Reshaping a nanobody against a Bacteroides fragilis acyltransferase

The surface this nanobody covers on its target, an acyltransferase from Bacteroides fragilis, is mostly a loop and the strands beside it. The loop displays a proline among polar and charged side chains, while a nearby strand offers an arginine and an isoleucine.

Target sequence: MFSHLITIGNNVTITHSTLIAHDASTKRPLGYSKVGKITIGDDVFIGHGSIILGNTSIGNKVIIGAGSVVCKNIPENSVACGNPIRIICTYDEYIKKNKTLLQNSPVSNILFSQKSSKDKEEQAGLLLNKWGYDL

Starting nanobody: EVQLVESGGGLVQTGDSLRLSCAASGSVSVFYYMAWFRQAPGKQRELVARVDYNDDIDYADFAKVRFTISRDTAKQTVYLQMSSLRPEDTAVYYCAVRYNSRDYWGQGTQVTVSS

Backbone model:
């Protein structure tokens, strides 16, 4: 655990993901492990099951899709996913698209902890081959 | 926060080749894309070629056969190899990079192709 090499900004969500600042792949042949800093900016979401490699920076306003391998720097204002990581679109474009979809998609304004069985059945019935939105 | 320096322009004859280079420096280490544009006298600036973060390449129709864009990410340098040059390729060639929804431009390098 090389947490002294990891810097994380504000409003960062990391969902069951691994940050790897230490890499022992060179230990046996060279006698030394690789180490590299990981820097994560502000307003970053890292999707479930992702791996962040050392010597990598993630800028501000970045969304990393689930199951991604971040093996190179990610510029700010990006949505990226994959192995190796690829940029899909800008963060601003992604949010703009979802704002539009929110207006035209099923929306539940009842917190999960407060949903009745009827509320849950109604929500499920509206989600036929589509995304919806939940408070 | 980004400086771009183009080089490799000059005066050549029809049929010759030239290689343009553009080195990026400054506080930004990664770009959405790096590109070449050109502007002939009395004409609008036009895209020649672009290579993006994902290594996808886009060429203008006039450039597809005769020009090749490439990048050395370790040097933060983009190249334009121009072959079979024609007088209509005479223009100022500009390097451009995109970061955080902003384009940054070099000062340009003159390419003049004589008949």
């Amino acid at each position: 655990m090389f947490s002294h090499l990891i810097t994380i900004g504000n409003n960062v969500t990391i969902t069951h993901s691994t940050l790897i600042a230490h890499d022992a792949s060179t230990k046996r042949p060279l006698g030394y492990s690789k180490v590299g800093k990981i820097t994560i900016g502000d307003d970053v979401f890292i999707g479930h099951g992702s791996i962040i490699l050392g010597n990598t920076s993630i800028g501000n306003k970045v969304i990393i899709g689930a199951g991604s391998v971040v093996c190179k720097n990610i510029p700010e204002n990006s949505v990226a996913c994959g192995n190796p990581i690829r940029i899909i679109c800008t963060y601003d474009e992604y949010i703009k698209k979802n704002k539009t979809l929110l207006q035209n998609s099923p929306v539940s304004n009842i917190l999960f902890s407060q949903k009745s069985s009827k509320d849950k059945e109604e929500q499920a019935g509206l989600l036929l081959n589509k995304w919806g939105y939940d408070l | 926060e980004v400086q771009l320096v183009e080089s490799g322009g000059g005066l050549v004859q029809t049929g010759d080749s030239l290689r343009l280079s553009c080195a990026a420096s400054g506080s930004v280490s990664v770009f959405y894309y790096m590109a070449w544009f050109r502007q002939a006298p009395g004409k609008q600036r036009e895209l020649v070629a672009r290579v993006d973060y994902n290594d996808d390449i886009d060429y203008a129709d006039f450039a597809k056969v005769r020009f090749t864009i490439s990048r050395d990410t370790a040097k933060q340098t983009v190249y334009l190899q121009m072959s079979s040059l024609r007088p209509e390729d005479t223009a100022v060639y500009y390097c451009a990079v995109r970061y955080n929804s902003r384009d940054y431009w070099g000062q340009g390098t003159q390419v003049t192709v004589s008949s």

Numbering runs sequentially along each chain, without an antibody scheme. The binder meets the target through its variable loops, CDR1, CDR2 and CDR3. Every swap is in the binder, and each mutant is built on and compared with the best design so far. All structures and outcomes here are computed, and none has been confirmed by experiment.

1. Binder N100, in CDR3, rests against target E76 and hydrogen bonds to it. What does N100K do, placing a positive charge near that acid? Result: Predicted binding is weaker. The mutant has no reliably modelled position on the target. Lysine may be too long to profit from the opposite charge.

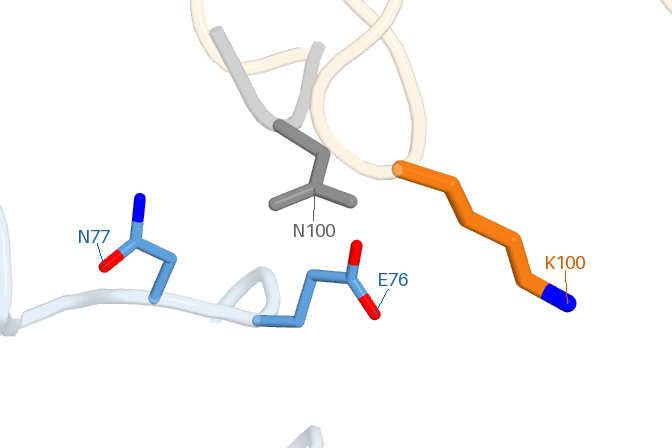
N100K beside target E76 and N77, with the old side chain gray, the new one orange and target residues blue. These views use one predicted model apiece and draw its polar contacts as dashes; the text counts only contacts that most of the models share.

2. What if N100F replaces the same asparagine, and its hydrogen bond to target E76, with an aromatic ring? Result: Computed binding goes down. Phenylalanine lies against target E76 and N77 but cannot form the hydrogen bond, and nonpolar contact is probably poor compensation on so polar a patch.

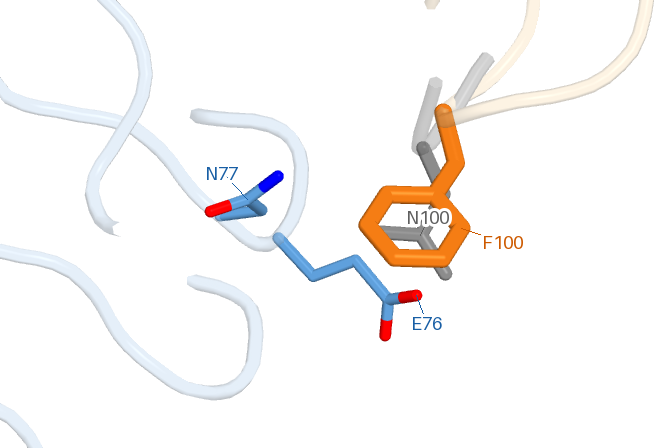
N100F with target E76 and N77.

3. In CDR2, binder N54 leans on target R86 and hydrogen bonds to the backbone of I87. How does the larger side chain of N54Y fare? Result: The swap is predicted to impair binding severely. No dependable pose emerges. Tyrosine's hydroxyl likely sits too far out to take over the backbone bond.

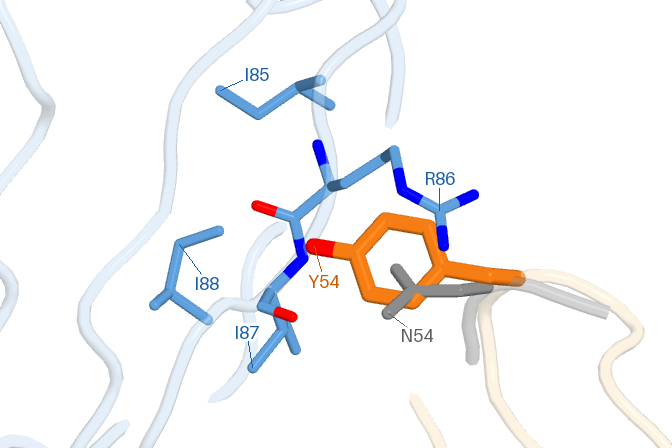
N54Y laid onto the earlier pose, with target I85, R86, I87 and I88.

4. Binder S29, in CDR1, hydrogen bonds to target N73. What happens when S29V removes its hydroxyl? Result: Predicted binding is essentially unchanged, and serine stays. Valine only grazes target N73, which suggests that the hydrogen bond contributes little in this design.

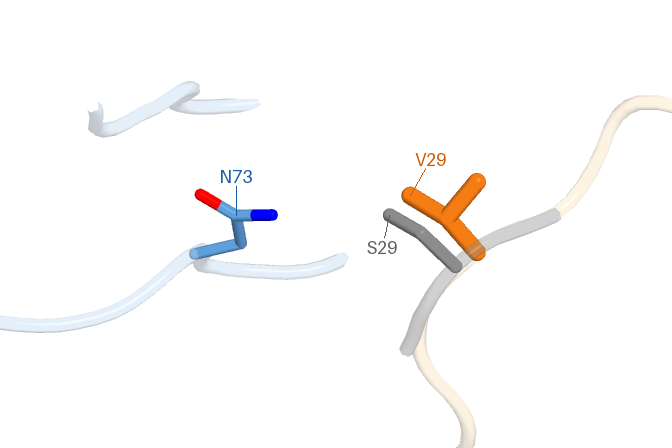
S29V next to target N73.

5. N54D keeps the shape of the asparagine that touches target R86 and bonds to the I87 backbone, but adds a negative charge. How does the interface respond? Result: Computed binding drops sharply. The binder's placement becomes uncertain. Asparagine's amide can donate a hydrogen bond and aspartate cannot, a loss that may outweigh any attraction to the arginine.

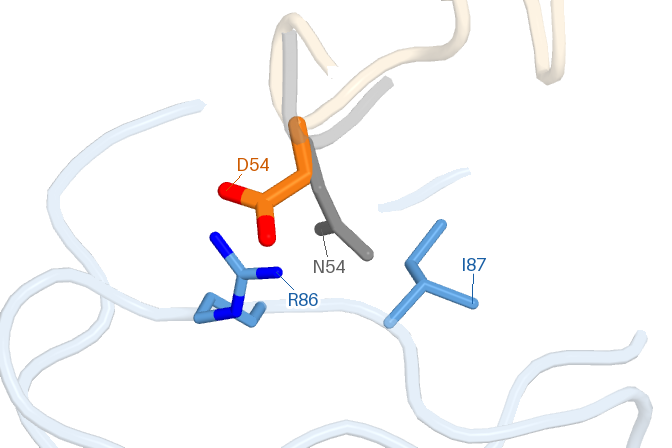
N54D overlaid on the earlier pose, near target R86 and I87.

6. Binder Y32, in CDR1, touches target P75, I87 and T90, and hydrogen bonds to S78 and the backbone of E76 and N77. What comes of the smaller ring of Y32H? Result: Predicted binding is stronger, and this mutant becomes the best design so far. Histidine sits against target P75 and S78 and bonds to the E76 backbone. A compact polar ring may fit this loop more comfortably, though the contacts alone do not explain the gain.

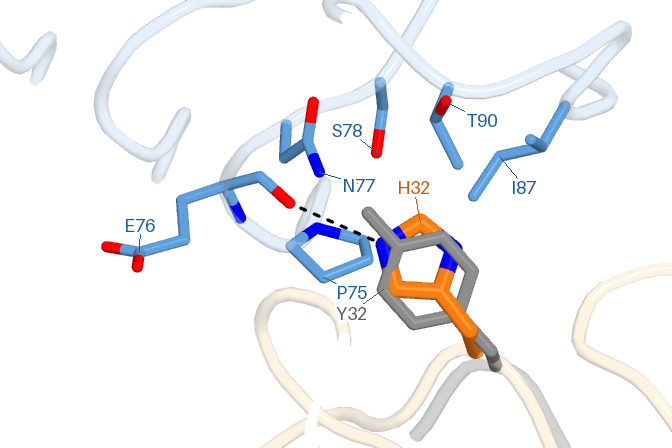
Y32H among target P75, E76, N77, S78, I87 and T90.

7. Binder V30 lies against target N73 and P75, binder N54 engages target R86 and I87, and binder S101 hydrogen bonds to target N77. What do V30I, N54G and S101R do together? Result: They are predicted to impair binding greatly. The complex cannot be modelled with confidence. Losing the N54 amide is a plausible cause, but the swaps cannot be judged separately.

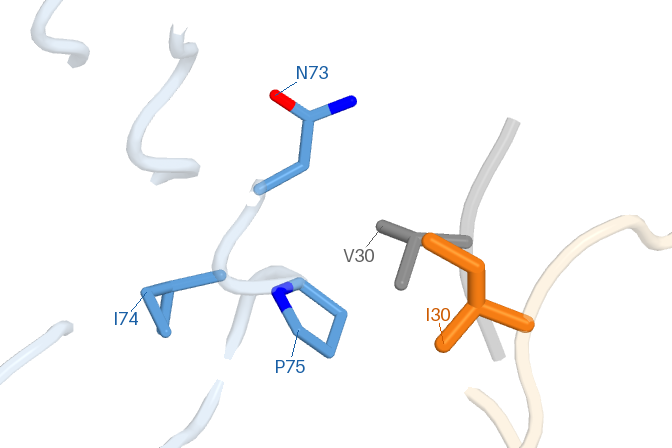
The V30I swap, with target N73, I74 and P75.

8. Binder D56, in CDR2, forms a salt bridge with target R86. What follows when D56W trades its charge for a broad ring? Result: Computed binding falls. Although tryptophan can stack on arginine, here it makes no lasting target contact, so the salt bridge appears to be lost with nothing in return.

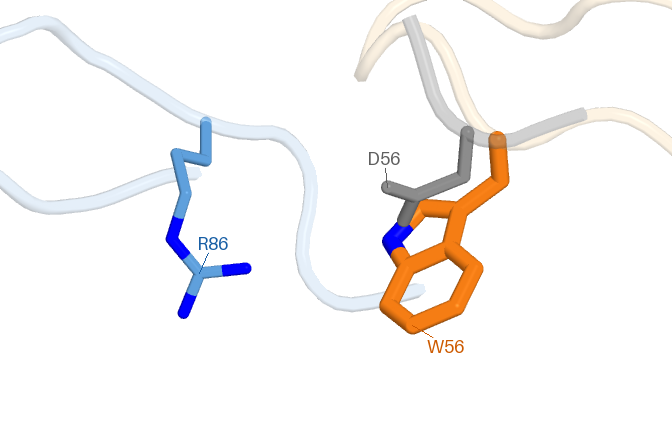
D56W and target R86.

9. N54Q keeps the amide but extends it by one carbon. What does that mean for a residue touching target R86 and bonded to the I87 backbone? Result: Predicted binding is far weaker. No trustworthy pose is found. Taken with the tyrosine and aspartate mutants, this suggests that the site needs both an amide and asparagine's reach.

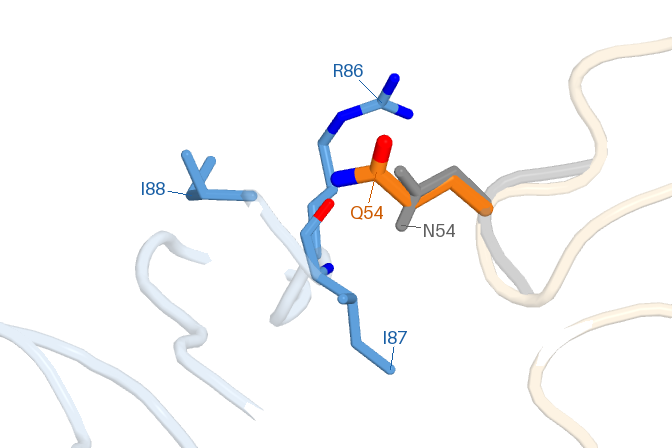
N54Q placed on the earlier pose, beside target R86, I87 and I88.

10. Binder N100 still touches target E76 and hydrogen bonds to it. What is the effect of shortening it with N100S? Result: Computed binding goes up, and the swap is carried forward alongside Y32H. Serine stays against target E76 and now hydrogen bonds to N77. Given lysine and phenylalanine, a small polar group seems to suit this spot better than a long or bulky one.

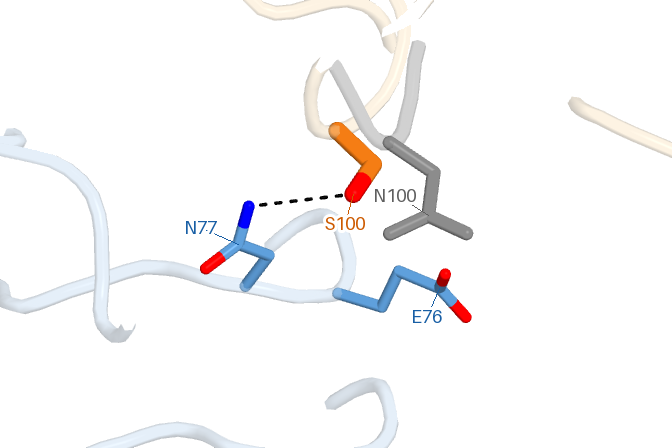
N100S beside target E76 and N77.

11. Binder V30, in CDR1, nestles against target N73 and P75. How does V30W, with much more hydrophobic surface, compare? Result: Predicted binding is much weaker. The mutant has no well-defined placement, probably because tryptophan needs more room than the target loop leaves.

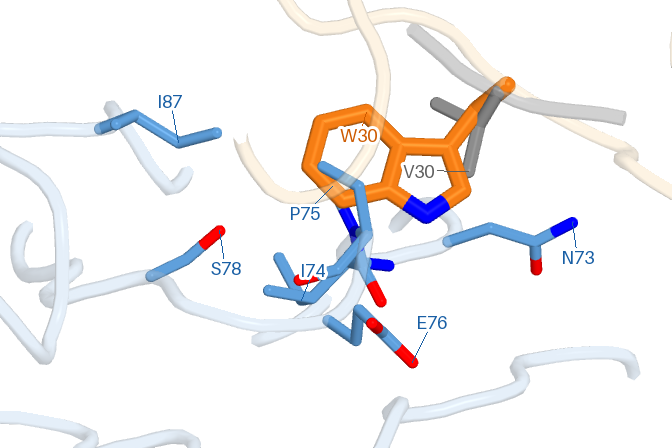
V30W superimposed on the earlier pose, with target N73, I74, P75, E76, S78 and I87.

12. In the best design so far, Y99 of CDR3 rests on target P75 and E76. Does Y99H make a difference? Result: Computed binding holds about level, and tyrosine is retained. Histidine touches target E76 but no longer P75, so the larger ring's extra contact seems dispensable.

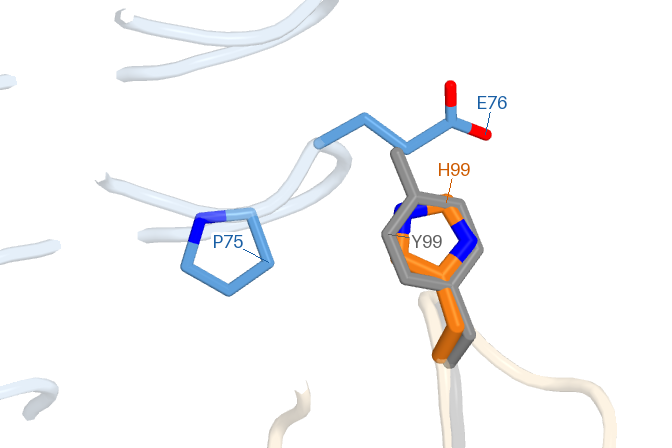
Y99H with target P75 and E76.

13. Binder Y53, in CDR2, spans target K72, N73, P75 and I87 and bonds to the N73 backbone. Binder D56 pairs with target R86, while binder S100 touches target E76 and bonds to N77. What happens with Y53H, D56N and S100Y combined? Result: Computed binding goes down steeply. The pose is unresolved. A smaller ring, a missing charge and bulk at position 100 could each contribute.

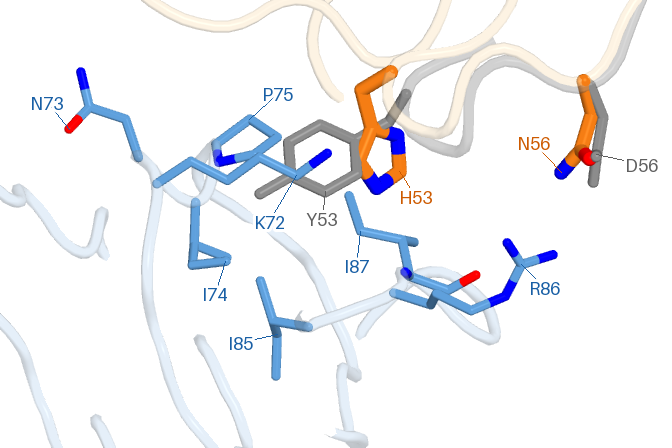
Y53H and D56N laid onto the earlier pose, with target residues including K72, N73, P75, R86 and I87.

14. Binder Y53 covers target K72, N73, P75 and I87, binder Y99 meets target P75 and E76, and binder S101 bonds to target N77. How does a mutant with Y53L, Y99K and S101F fare? Result: The combination is predicted to impair binding badly. No convincing arrangement appears. Removing both tyrosines may strip the packing around target P75, though no single swap can be blamed.

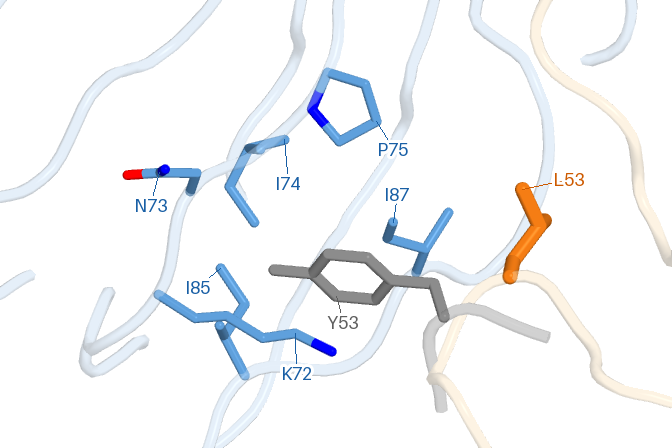
The Y53L swap, near target K72, N73, I74, P75, I85 and I87.

15. Binder H32 now lies on target P75 and hydrogen bonds to S78 and the N77 backbone. What does H32T, still polar but shorter, bring? Result: Predicted binding is far weaker. Threonine keeps only the contact with target P75. Binder Y99 also loses target P75 and E76, and binder S100 shifts its hydrogen bond from target N77 to E76. Histidine may therefore help seat CDR3 as well as supply its own bonds.

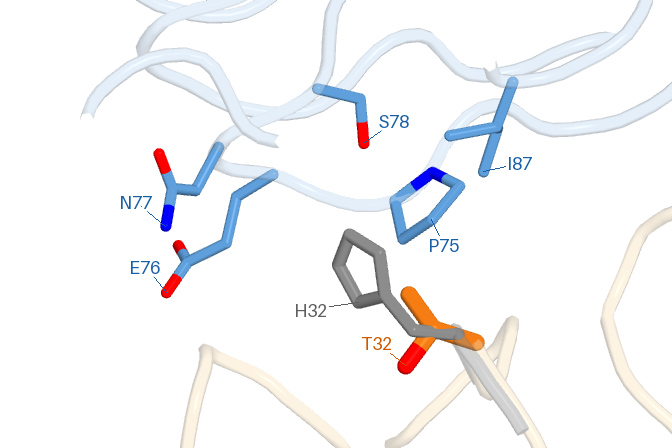
H32T among target P75, E76, N77, S78 and I87.

16. Binder N54 still touches target R86 and bonds to the I87 backbone. What does N54D do now that H32 and S100 are in the binder? Result: Once more, computed binding falls a long way. The pose is again unreliable, suggesting that gains elsewhere do not relieve the need for this amide.

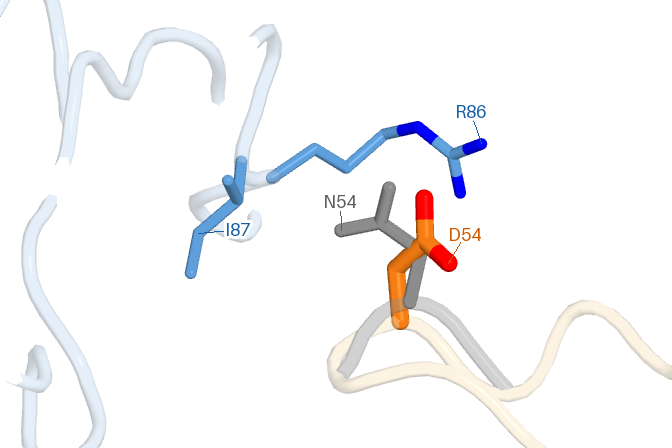
N54D set on the earlier pose, with target R86 and I87.

17. Binder V30 contacts target N73 and P75, binder Y99 contacts target P75 and E76, and binder S101 hydrogen bonds to target N77. What is the joint effect of V30A, Y99H and S101T? Result: They are predicted to improve binding, and all are kept. Alanine and histidine preserve their predecessors' contacts, while threonine merely brushes target N77 and D92. Binder S29 gains hydrogen bonds to target S57 and N73. Perhaps alanine lets CDR1 settle closer, but only Y99H has been tried alone, with little effect, so the credit belongs to the set.

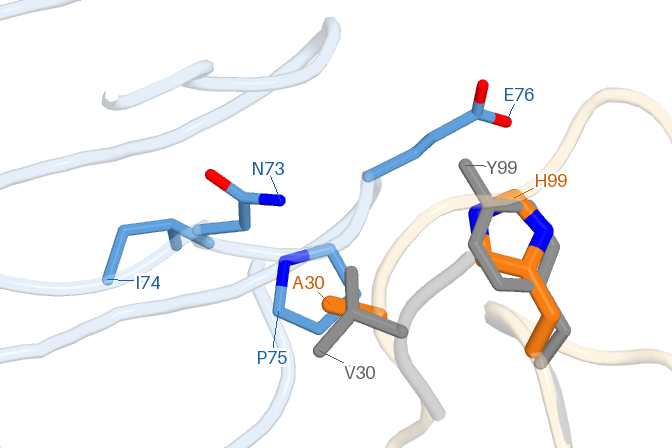
V30A and Y99H beside target N73, I74, P75 and E76.

18. Binder H32 continues to touch target P75 and bond to S78 and the N77 backbone. What if H32I makes the position hydrophobic? Result: Predicted binding is weaker, so histidine stays. Isoleucine touches target P75 without those hydrogen bonds, while binder Y53 gains a backbone hydrogen bond with target K72. As with threonine, contact with the proline alone seems insufficient.

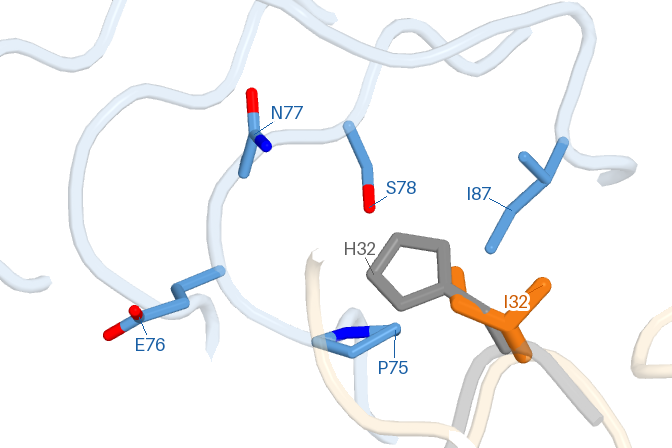
H32I with target P75, E76, N77, S78 and I87.

The best design overall is mutant 17, which carries V30A, Y32H, Y99H, N100S and S101T. Its predicted binding is far stronger than that of the starting nanobody, and its interface is modelled with confidence.

Final nanobody: EVQLVESGGGLVQTGDSLRLSCAASGSVSAFHYMAWFRQAPGKQRELVARVDYNDDIDYADFAKVRFTISRDTAKQTVYLQMSSLRPEDTAVYYCAVRHSTRDYWGQGTQVTVSS

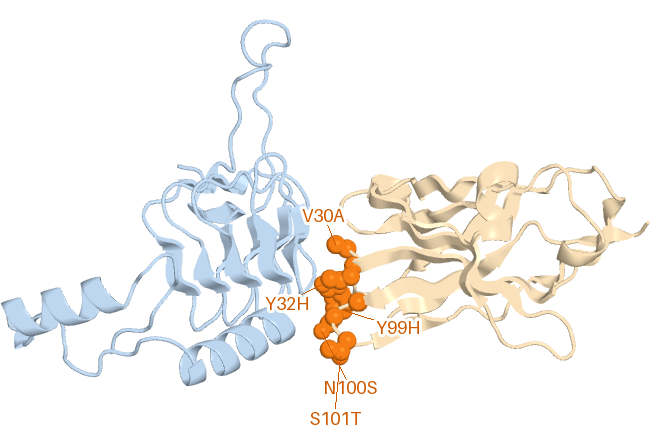
The whole final complex, with the target pale blue, the binder pale orange and side chains that differ from the start as orange spheres.

What, then, does this target want from a binder? Along the strand bearing target R86 and I87, the predictions favor asparagine at binder position 54 for its backbone hydrogen bond, and aspartate at 56 for the salt bridge. Binder Y53 links that strand to the loop around target P75 and seems worth keeping, although it is never changed alone.

Against the loop, they favor histidine at binder position 32, which combines packing with hydrogen bonding, a small residue such as alanine at 30, and a small polar one such as serine at 100. Positions 29 and 99 look more tolerant, accepting valine and histidine respectively. The predictions argue against bulk at 30 or 100, a large neutral ring at 56, threonine or isoleucine at 32, and even close relatives of asparagine at 54.